# Reshaping a minibinder against a Hamadaea acyl-CoA thioesterase

The surface this 93-residue minibinder covers on an acyl-CoA thioesterase from Hamadaea runs from the target's N-terminal tail along its first strand, then across neighboring strands to a histidine-bearing loop. It offers exposed backbone, hydrophobic side chains and several arginines. All structures and outcomes here are computed, so every statement about binding is a prediction, not a measurement.

The target sequence: MTETLQYAGVIRQVVVHFDDLDPSAVVHNSRYALLLERAVSNWFSDHGYSFANGRPSSEDMVVGVREFAITYNVPIRGTGPIDVHFWIDKLGRSSAVYGFRFLSPDHTTVYAEGRRVMVKMDFATGVPVPWTEDGLALVEPLVRR

The starting binder: MKEVLEVKKGGGSMDLRDRNGDVVFRLFVLKEADGRHMAFIQDKDIVEPVVSASNPDSITITAERLSPREFRVRFTVRKGDEEDEVEVVKRYR

Computed backbone of the complex, before any changes:
Amino acid sequence: MTETLQYAGVIRQVVVHFDDLDPSAVVHNSRYALLLERAVSNWFSDHGYSFANGRPSSEDMVVGVREFAITYNVPIRGTGPIDVHFWIDKLGRSSAVYGFRFLSPDHTTVYAEGRRVMVKMDFATGVPVPWTEDGLALVEPLVRR
Amino acid sequence: MKEVLEVKKGGGSMDLRDRNGDVVFRLFVLKEADGRHMAFIQDKDIVEPVVSASNPDSITITAERLSPREFRVRFTVRKGDEEDEVEVVKRYR
Repeated sequence: MTETLQYAGVIRQVVVHFDDLDPSAVVHNSRYALLLERAVSNWFSDHGYSFANGRPSSEDMVVGVREFAITYNVPIRGTGPIDVHFWIDKLGRSSAVYGFRFLSPDHTTVYAEGRRVMVKMDFATGVPVPWTEDGLALVEPLVRR
Repeated sequence: MKEVLEVKKGGGSMDLRDRNGDVVFRLFVLKEADGRHMAFIQDKDIVEPVVSASNPDSITITAERLSPREFRVRFTVRKGDEEDEVEVVKRYR
């Protein structure tokens, strides 16, 4: 019945704007990846990892998306705040598998959920590169235990 | 004083507040797509899972203030004739 802790992570608020909506006034399916990115980047920015100077502040930010998979449960209707819960399901040598879910502000409705696979790469060669020690330490609160 | 919320379908949440009325913890239950229900304690943006159960009949959240900065939080999972309980003491600054 009960299980050991499997998820950690954080919840960050993002705001749905008018330009995120389709003609039926619900969030367009293509906007979820962007909303997730806003939530994740805001968390990293609060921890000193940003593109504020027009370039990444850490080599660990030089990543590509290998996979983005999402299941849409309940439409997000209208503009306003929503919450994004995200965590890391698996942290590899050069990769991270993020899990995420989009929540109503009271956290009782799961609008959508899924996973995103990131791979750190050497930009010039395309070869996977290990995460830095500082990067691993930073994301520890996000890792599922 | 004791606060109780029974969550039977979908989700539910309960805010625990300090003496100024500011939320210090949020307790909540979510249903995942596979029928698993997860119970969490949120402290600011940090989310800590407490218990999960497959297709439970209910998860009851019970919270009781123990001291000026301390709550006892209990999650009671019921499924059929089975009942399981997880209790955590949470403190805030």

At the outset, binder D45 and V47 pair with the backbone of target I11 and G9, while binder S13 and R26 hydrogen-bond to the loop at target D106 and P105. Binder F28, L30 and F40 supply hydrophobic packing. Each step makes one or more replacements in the current lead, the best design so far. Residues belong to the binder unless marked as the target's.

1. What happens with A33H and Q42N? The modelled interface deteriorates, and the starting design stays. A33 only grazes target E113, while Q42 hydrogen-bonds to target H107. The shorter asparagine may not reach that partner, but the variant has no reliable pose, and neither replacement can be singled out.

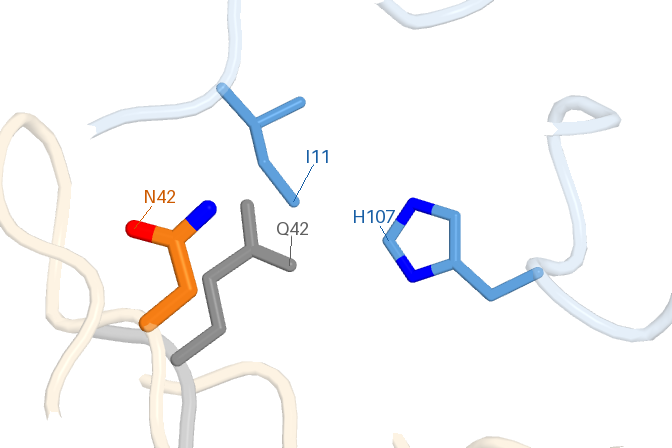
Q42N near target I11 and H107, with the old side chain gray, the new one orange and target residues blue. Each close-up shows one of several predicted models, with close polar atoms joined by dashes; the text goes by what most predictions agree on, which may be fewer bonds.

2. How do G11H and E83Q fare? The calculation is essentially indifferent, so neither is kept. Histidine rests against target T108, which the glycine hardly reaches, and position 83 only brushes target M1 before and after. Q42 also gains contact with target I11, yet the added packing brings no evident benefit.

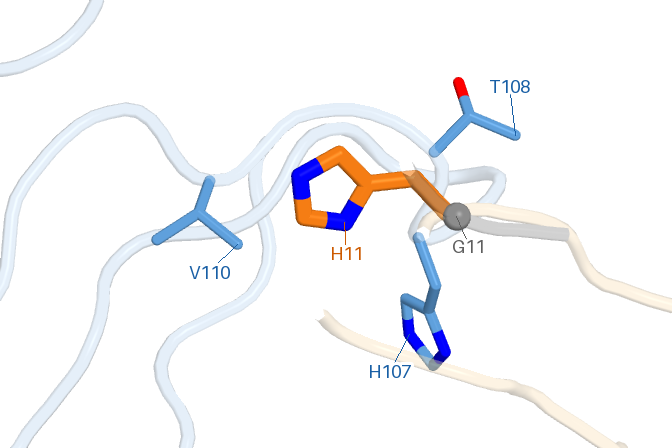
G11H beside target H107, T108 and V110.

3. What about G11N, in the same loop? The modelled interface improves greatly, and this becomes the current lead. Asparagine packs against target T108 and hydrogen-bonds to its backbone. Elsewhere, Q42 and V47 gain packing with target I11 and A8, and D84 loses its hydrogen bond to target T2. Since histidine packs here without helping, the new hydrogen bond is the likely difference.

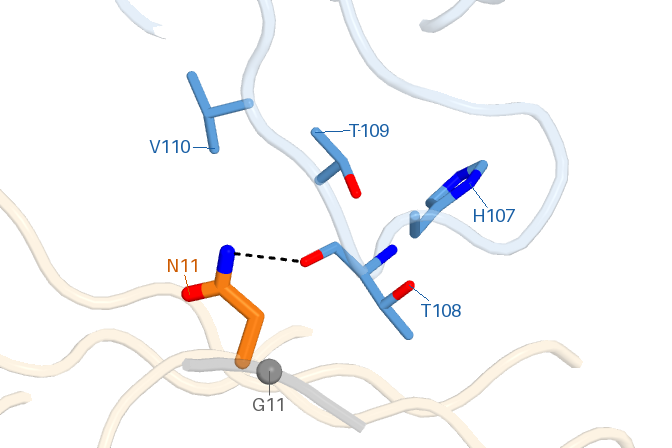
G11N beside the target loop from H107 to V110.

4. How does the calculation treat M38E with E48A? It favors the pair, and both are carried forward. Neither old residue has a steady target contact in the current lead. E38, on strand 4, forms a salt bridge with target R144, while A48 skims target L5, Q6 and A8. Q42 loses its hydrogen bond to target H107. Charge pairing is a plausible source of the gain, though the replacements are not separated.

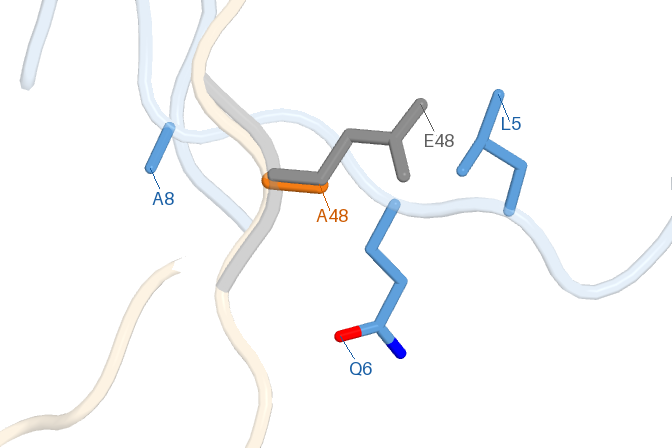
E48A near target L5, Q6 and A8.

5. What do R26A and F28R do on strand 3? The modelled interface deteriorates sharply, and the pair is dropped. R26 hydrogen-bonds to target H107 and the backbone of target P105, and F28 lies against target I11 and H107. The variant cannot be placed with confidence. Alanine cannot make those side-chain bonds, and arginine is probably a poor substitute for a ring beside isoleucine.

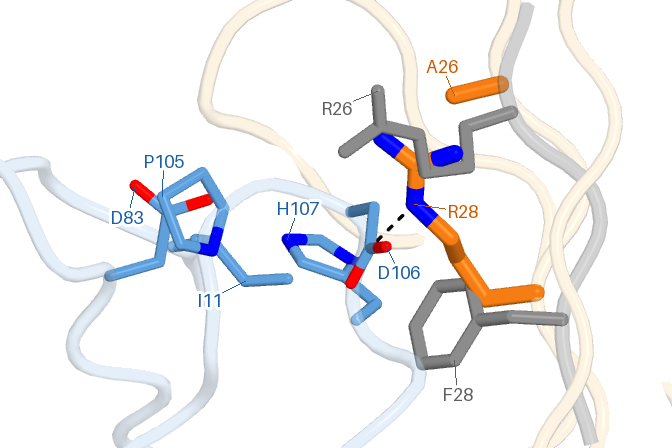
R26A and F28R with target I11, P105, D106 and H107.

6. What follows from the reversal N11G? It is disfavored, so N11 stays. Glycine gives up the hydrogen bond to the backbone of target T108 and most of the contact with that residue. This supports the idea that the asparagine side chain helps fasten the two loops together.

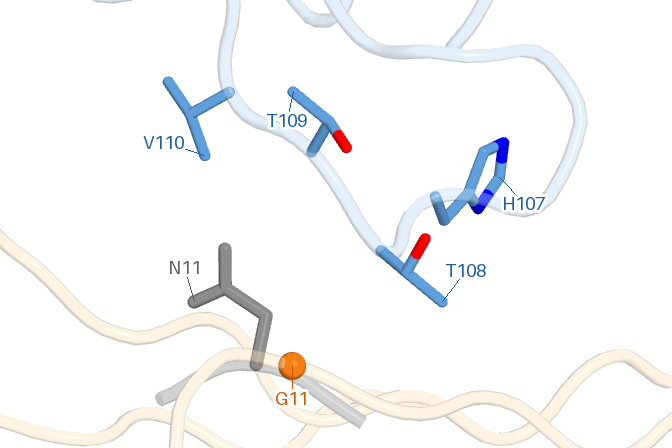
N11G beside target H107, T108, T109 and V110.

7. How does L30F fare alongside E38A? The calculation strongly disfavors the pair, leaving the current lead in place. L30 sits against target R101 and L103, and E38 pairs with target R144. Alanine removes that charge and phenylalanine may crowd the leucine's space, but no dependable pose emerges to show either effect.

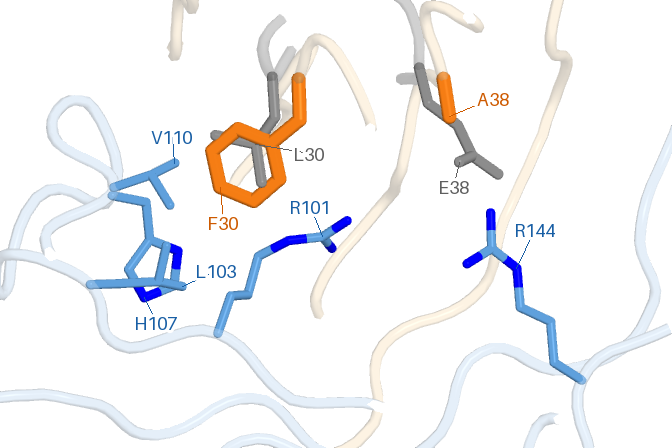
L30F and E38A with target R101, L103, V110 and R144.

8. And L30F with D45Q? The modelled interface again deteriorates greatly, and neither is kept. D45 packs against target V10 and R12, pairs with the backbone of target I11 and forms a salt bridge with target R12, which neutral glutamine cannot do. The variant's placement is uncertain. L30F is common to this setback and the previous one, making it suspect without isolating it.

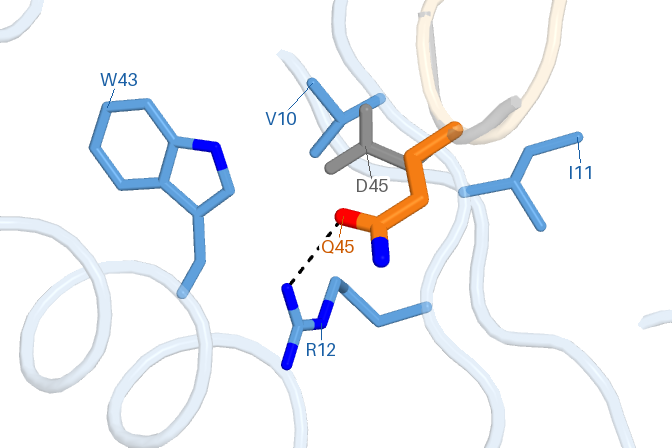
D45Q near target V10, I11, R12 and W43.

9. What comes of F28S and F40Y? They are heavily disfavored and set aside. F28's packing against target I11 and H107 gives way to a serine hydrogen bond with that histidine. Position 40 leaves target A8 and H85 to touch target I11 and bond to target H107, while R26 loses its own bond to the histidine. Strand 5 contacts also shift. The new polar contacts seem a poor exchange for the original aromatic packing.

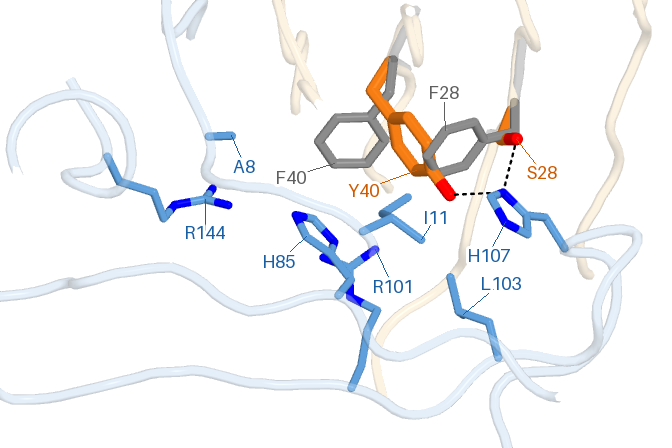
F40Y and F28S with target A8, I11, H85 and H107.

10. Does A33K alter the picture? The modelled interface holds about level, and the current lead stays. Alanine has no steady contact here, whereas lysine reaches from its loop to hydrogen-bond with target N73. Such a bond may barely repay the cost of restraining a flexible, well-solvated side chain.

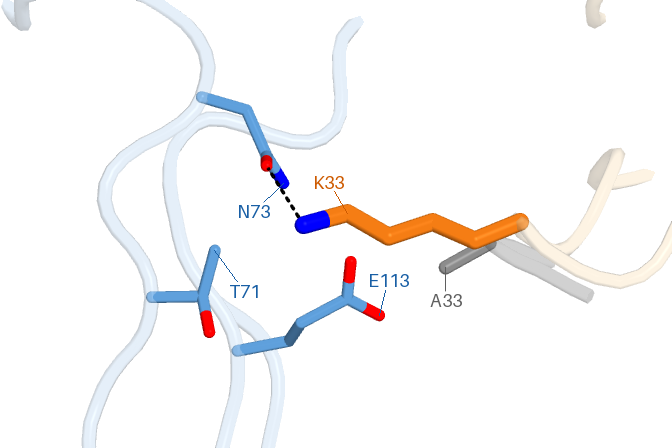
A33K near target T71, N73 and E113.

11. Where do F28L and I46T take the design? The modelled interface deteriorates severely, and both are discarded. F28 covers target I11 and H107, and I46 leans on target Y7. Leucine lacks the flat ring and threonine is smaller and more polar than isoleucine, so lost packing is a reasonable guess, although there is no trustworthy pose to check.

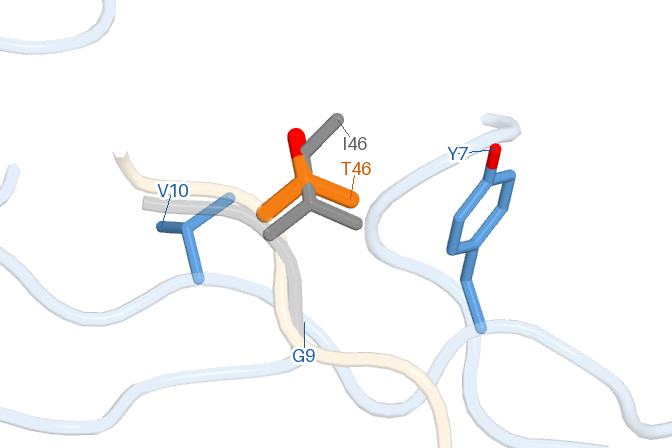
I46T beside target Y7, G9 and V10.

12. What if A33K comes with P49E? The calculation favors this pair, which joins the current lead. P49's packing against target Q6, Y7 and A8 is exchanged for a backbone hydrogen bond with target Q6 and a salt bridge with target R144. V50 gains contact with target L5, and L30 loses target L103. K33 only grazes target T71, N73 and E113 and is neutral alone, which points to P49E. Unlike proline, glutamate has a backbone NH available for strand pairing.

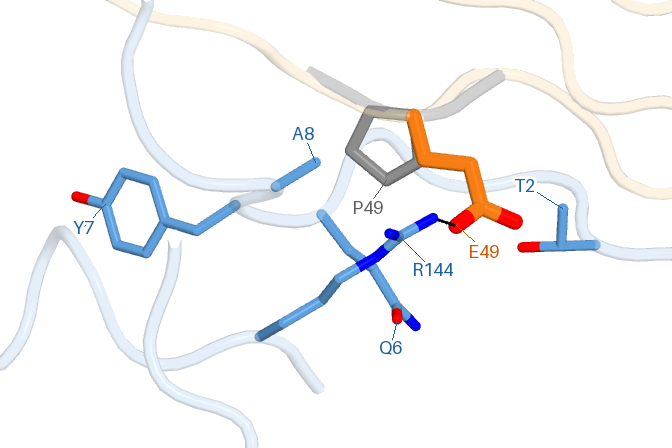
P49E with target Q6, Y7, A8 and R144.

13. How are F40Y and V47Y received? They are strongly disfavored and go no further. Y40 hydrogen-bonds to target R101 and R144 but leaves target H85. Y47 keeps the backbone pairing and reaches target H107, yet stops packing against target G9 and V10. F28 and D45 also lose packing, suggesting that the larger side chains disturb a close fit.

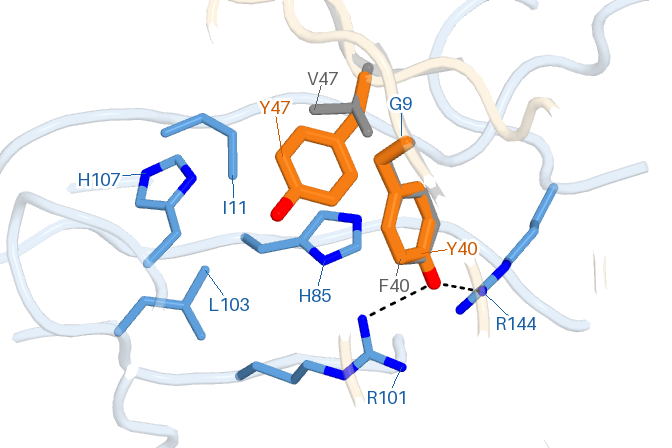
V47Y and F40Y with target G9, I11, H85, R101, H107 and R144.

14. What is the effect of E49L with V86A? The modelled interface is about unchanged, and neither is adopted. L49 loses the salt bridge to target R144 but retains the backbone bond to target Q6, while A86 settles against target E3. Unless A86 masks a loss, backbone pairing appears to matter more than charge at position 49.

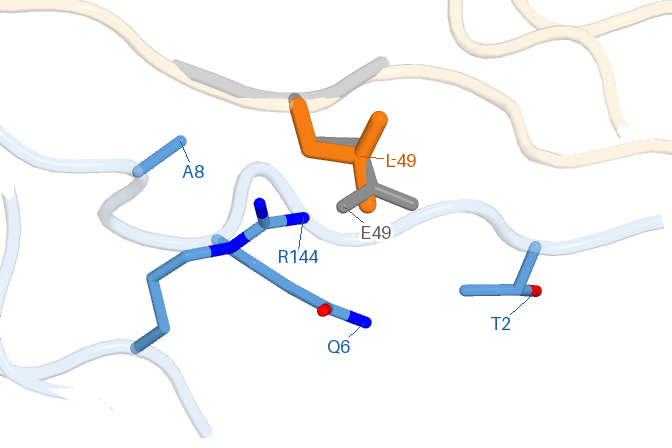
E49L with target T2, Q6, A8 and R144.

15. What do E38H and F40Q do on strand 4? The modelled interface deteriorates markedly, so the current lead stands. E38 now bridges to target R101 and R144, whereas histidine scarcely reaches the former. Glutamine only brushes target A8 and H85, where F40 packs. E49's salt bridge and F28's contact with target I11 also disappear. Lost charge pairing and lost packing may both contribute.

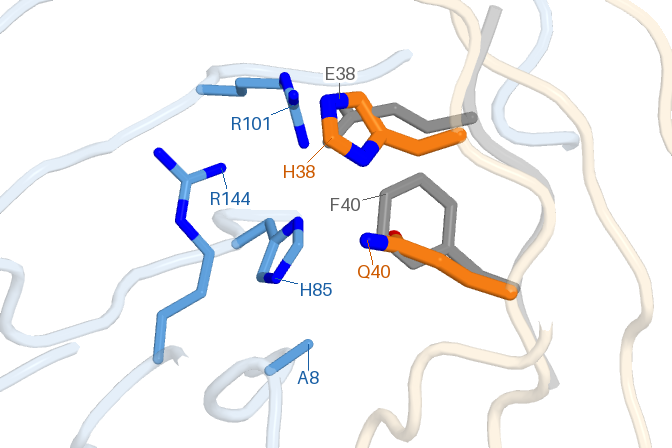
F40Q and E38H with target A8, H85, R101 and R144.

16. Does A48E, restoring the original residue, matter? The calculation shows no real preference, and A48 stays. Both residues pack against target L5, and glutamate also meets target Q6. This hints that M38E drives the gain in step 4, although the surrounding sequence has since changed.

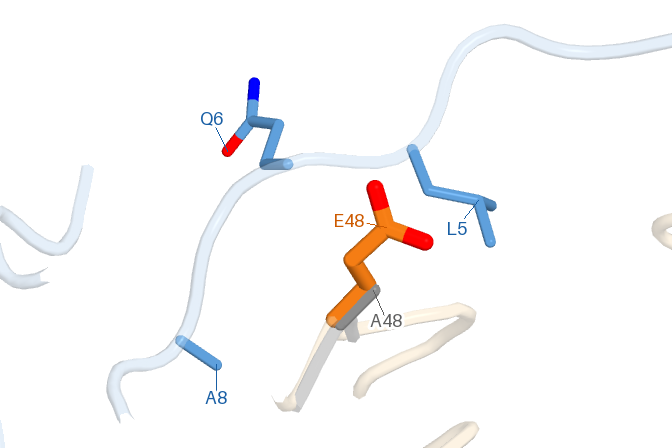
A48E near target L5, Q6 and A8.

17. How do R26Q and V47T turn out? The pair is disfavored by a wide margin and dropped. Q26 still touches target H107 but loses the hydrogen bonds to it and to target P105. T47 keeps its backbone pairing and contact with target A8, but no longer packs against target G9, V10, I11 or H85. Threonine resembles valine in shape, so its hydroxyl may be unwelcome in this largely nonpolar spot.

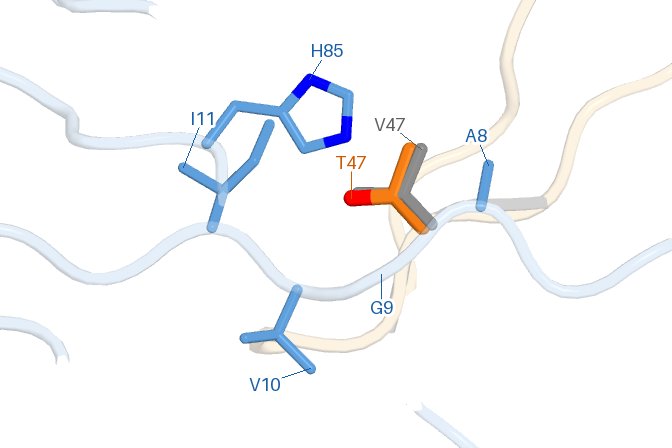
V47T with target A8, G9, V10, I11 and H85.

18. What does A48S change? The modelled interface stays much the same, and alanine is retained. Serine lies against target L5 just as alanine does. With glutamate also tolerated, this position seems to ask little of its side chain.

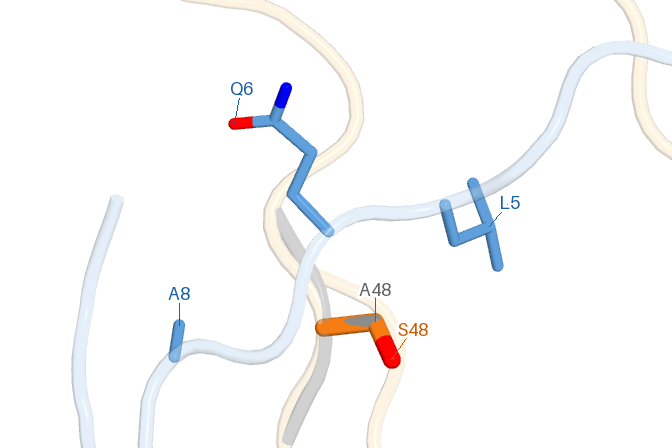
A48S near target L5, Q6 and A8.

The best design overall comes from step 12 and carries G11N, A33K, M38E, E48A and P49E. The calculation strongly favors it over the start, and its interface is predicted with confidence.

Its sequence: MKEVLEVKKGNGSMDLRDRNGDVVFRLFVLKEKDGRHEAFIQDKDIVAEVVSASNPDSITITAERLSPREFRVRFTVRKGDEEDEVEVVKRYR

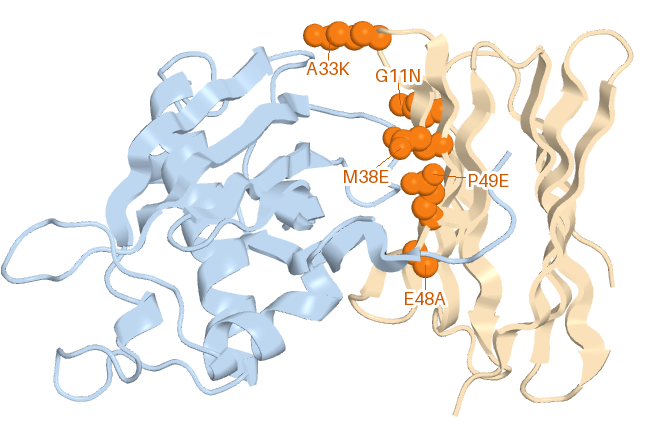
The final complex, with the target pale blue, the binder pale orange and side chains that differ from the start as orange spheres.

What does this target want from a binder? The predictions favor backbone pairing along its first strand, through D45, a compact hydrophobic V47 and a non-proline residue such as glutamate or leucine at 49. They favor hydrogen bonds from N11, S13 and R26 to the target loop spanning P105 to T108, with the clearest evidence for N11. Between these anchors, the preferred designs keep F28, L30 and F40 for packing, and place acidic E38 by target R101 and R144 and D45 by target R12. Position 48 is permissive, and 33 accepts alanine or lysine.

The predictions argue against glycine at 11, against making the hydrophobic positions more polar or changing their size, and against removing R26 or the acids at 38 and 45. Apart from the glycine, these warnings rest on paired replacements, so each position's share remains uncertain.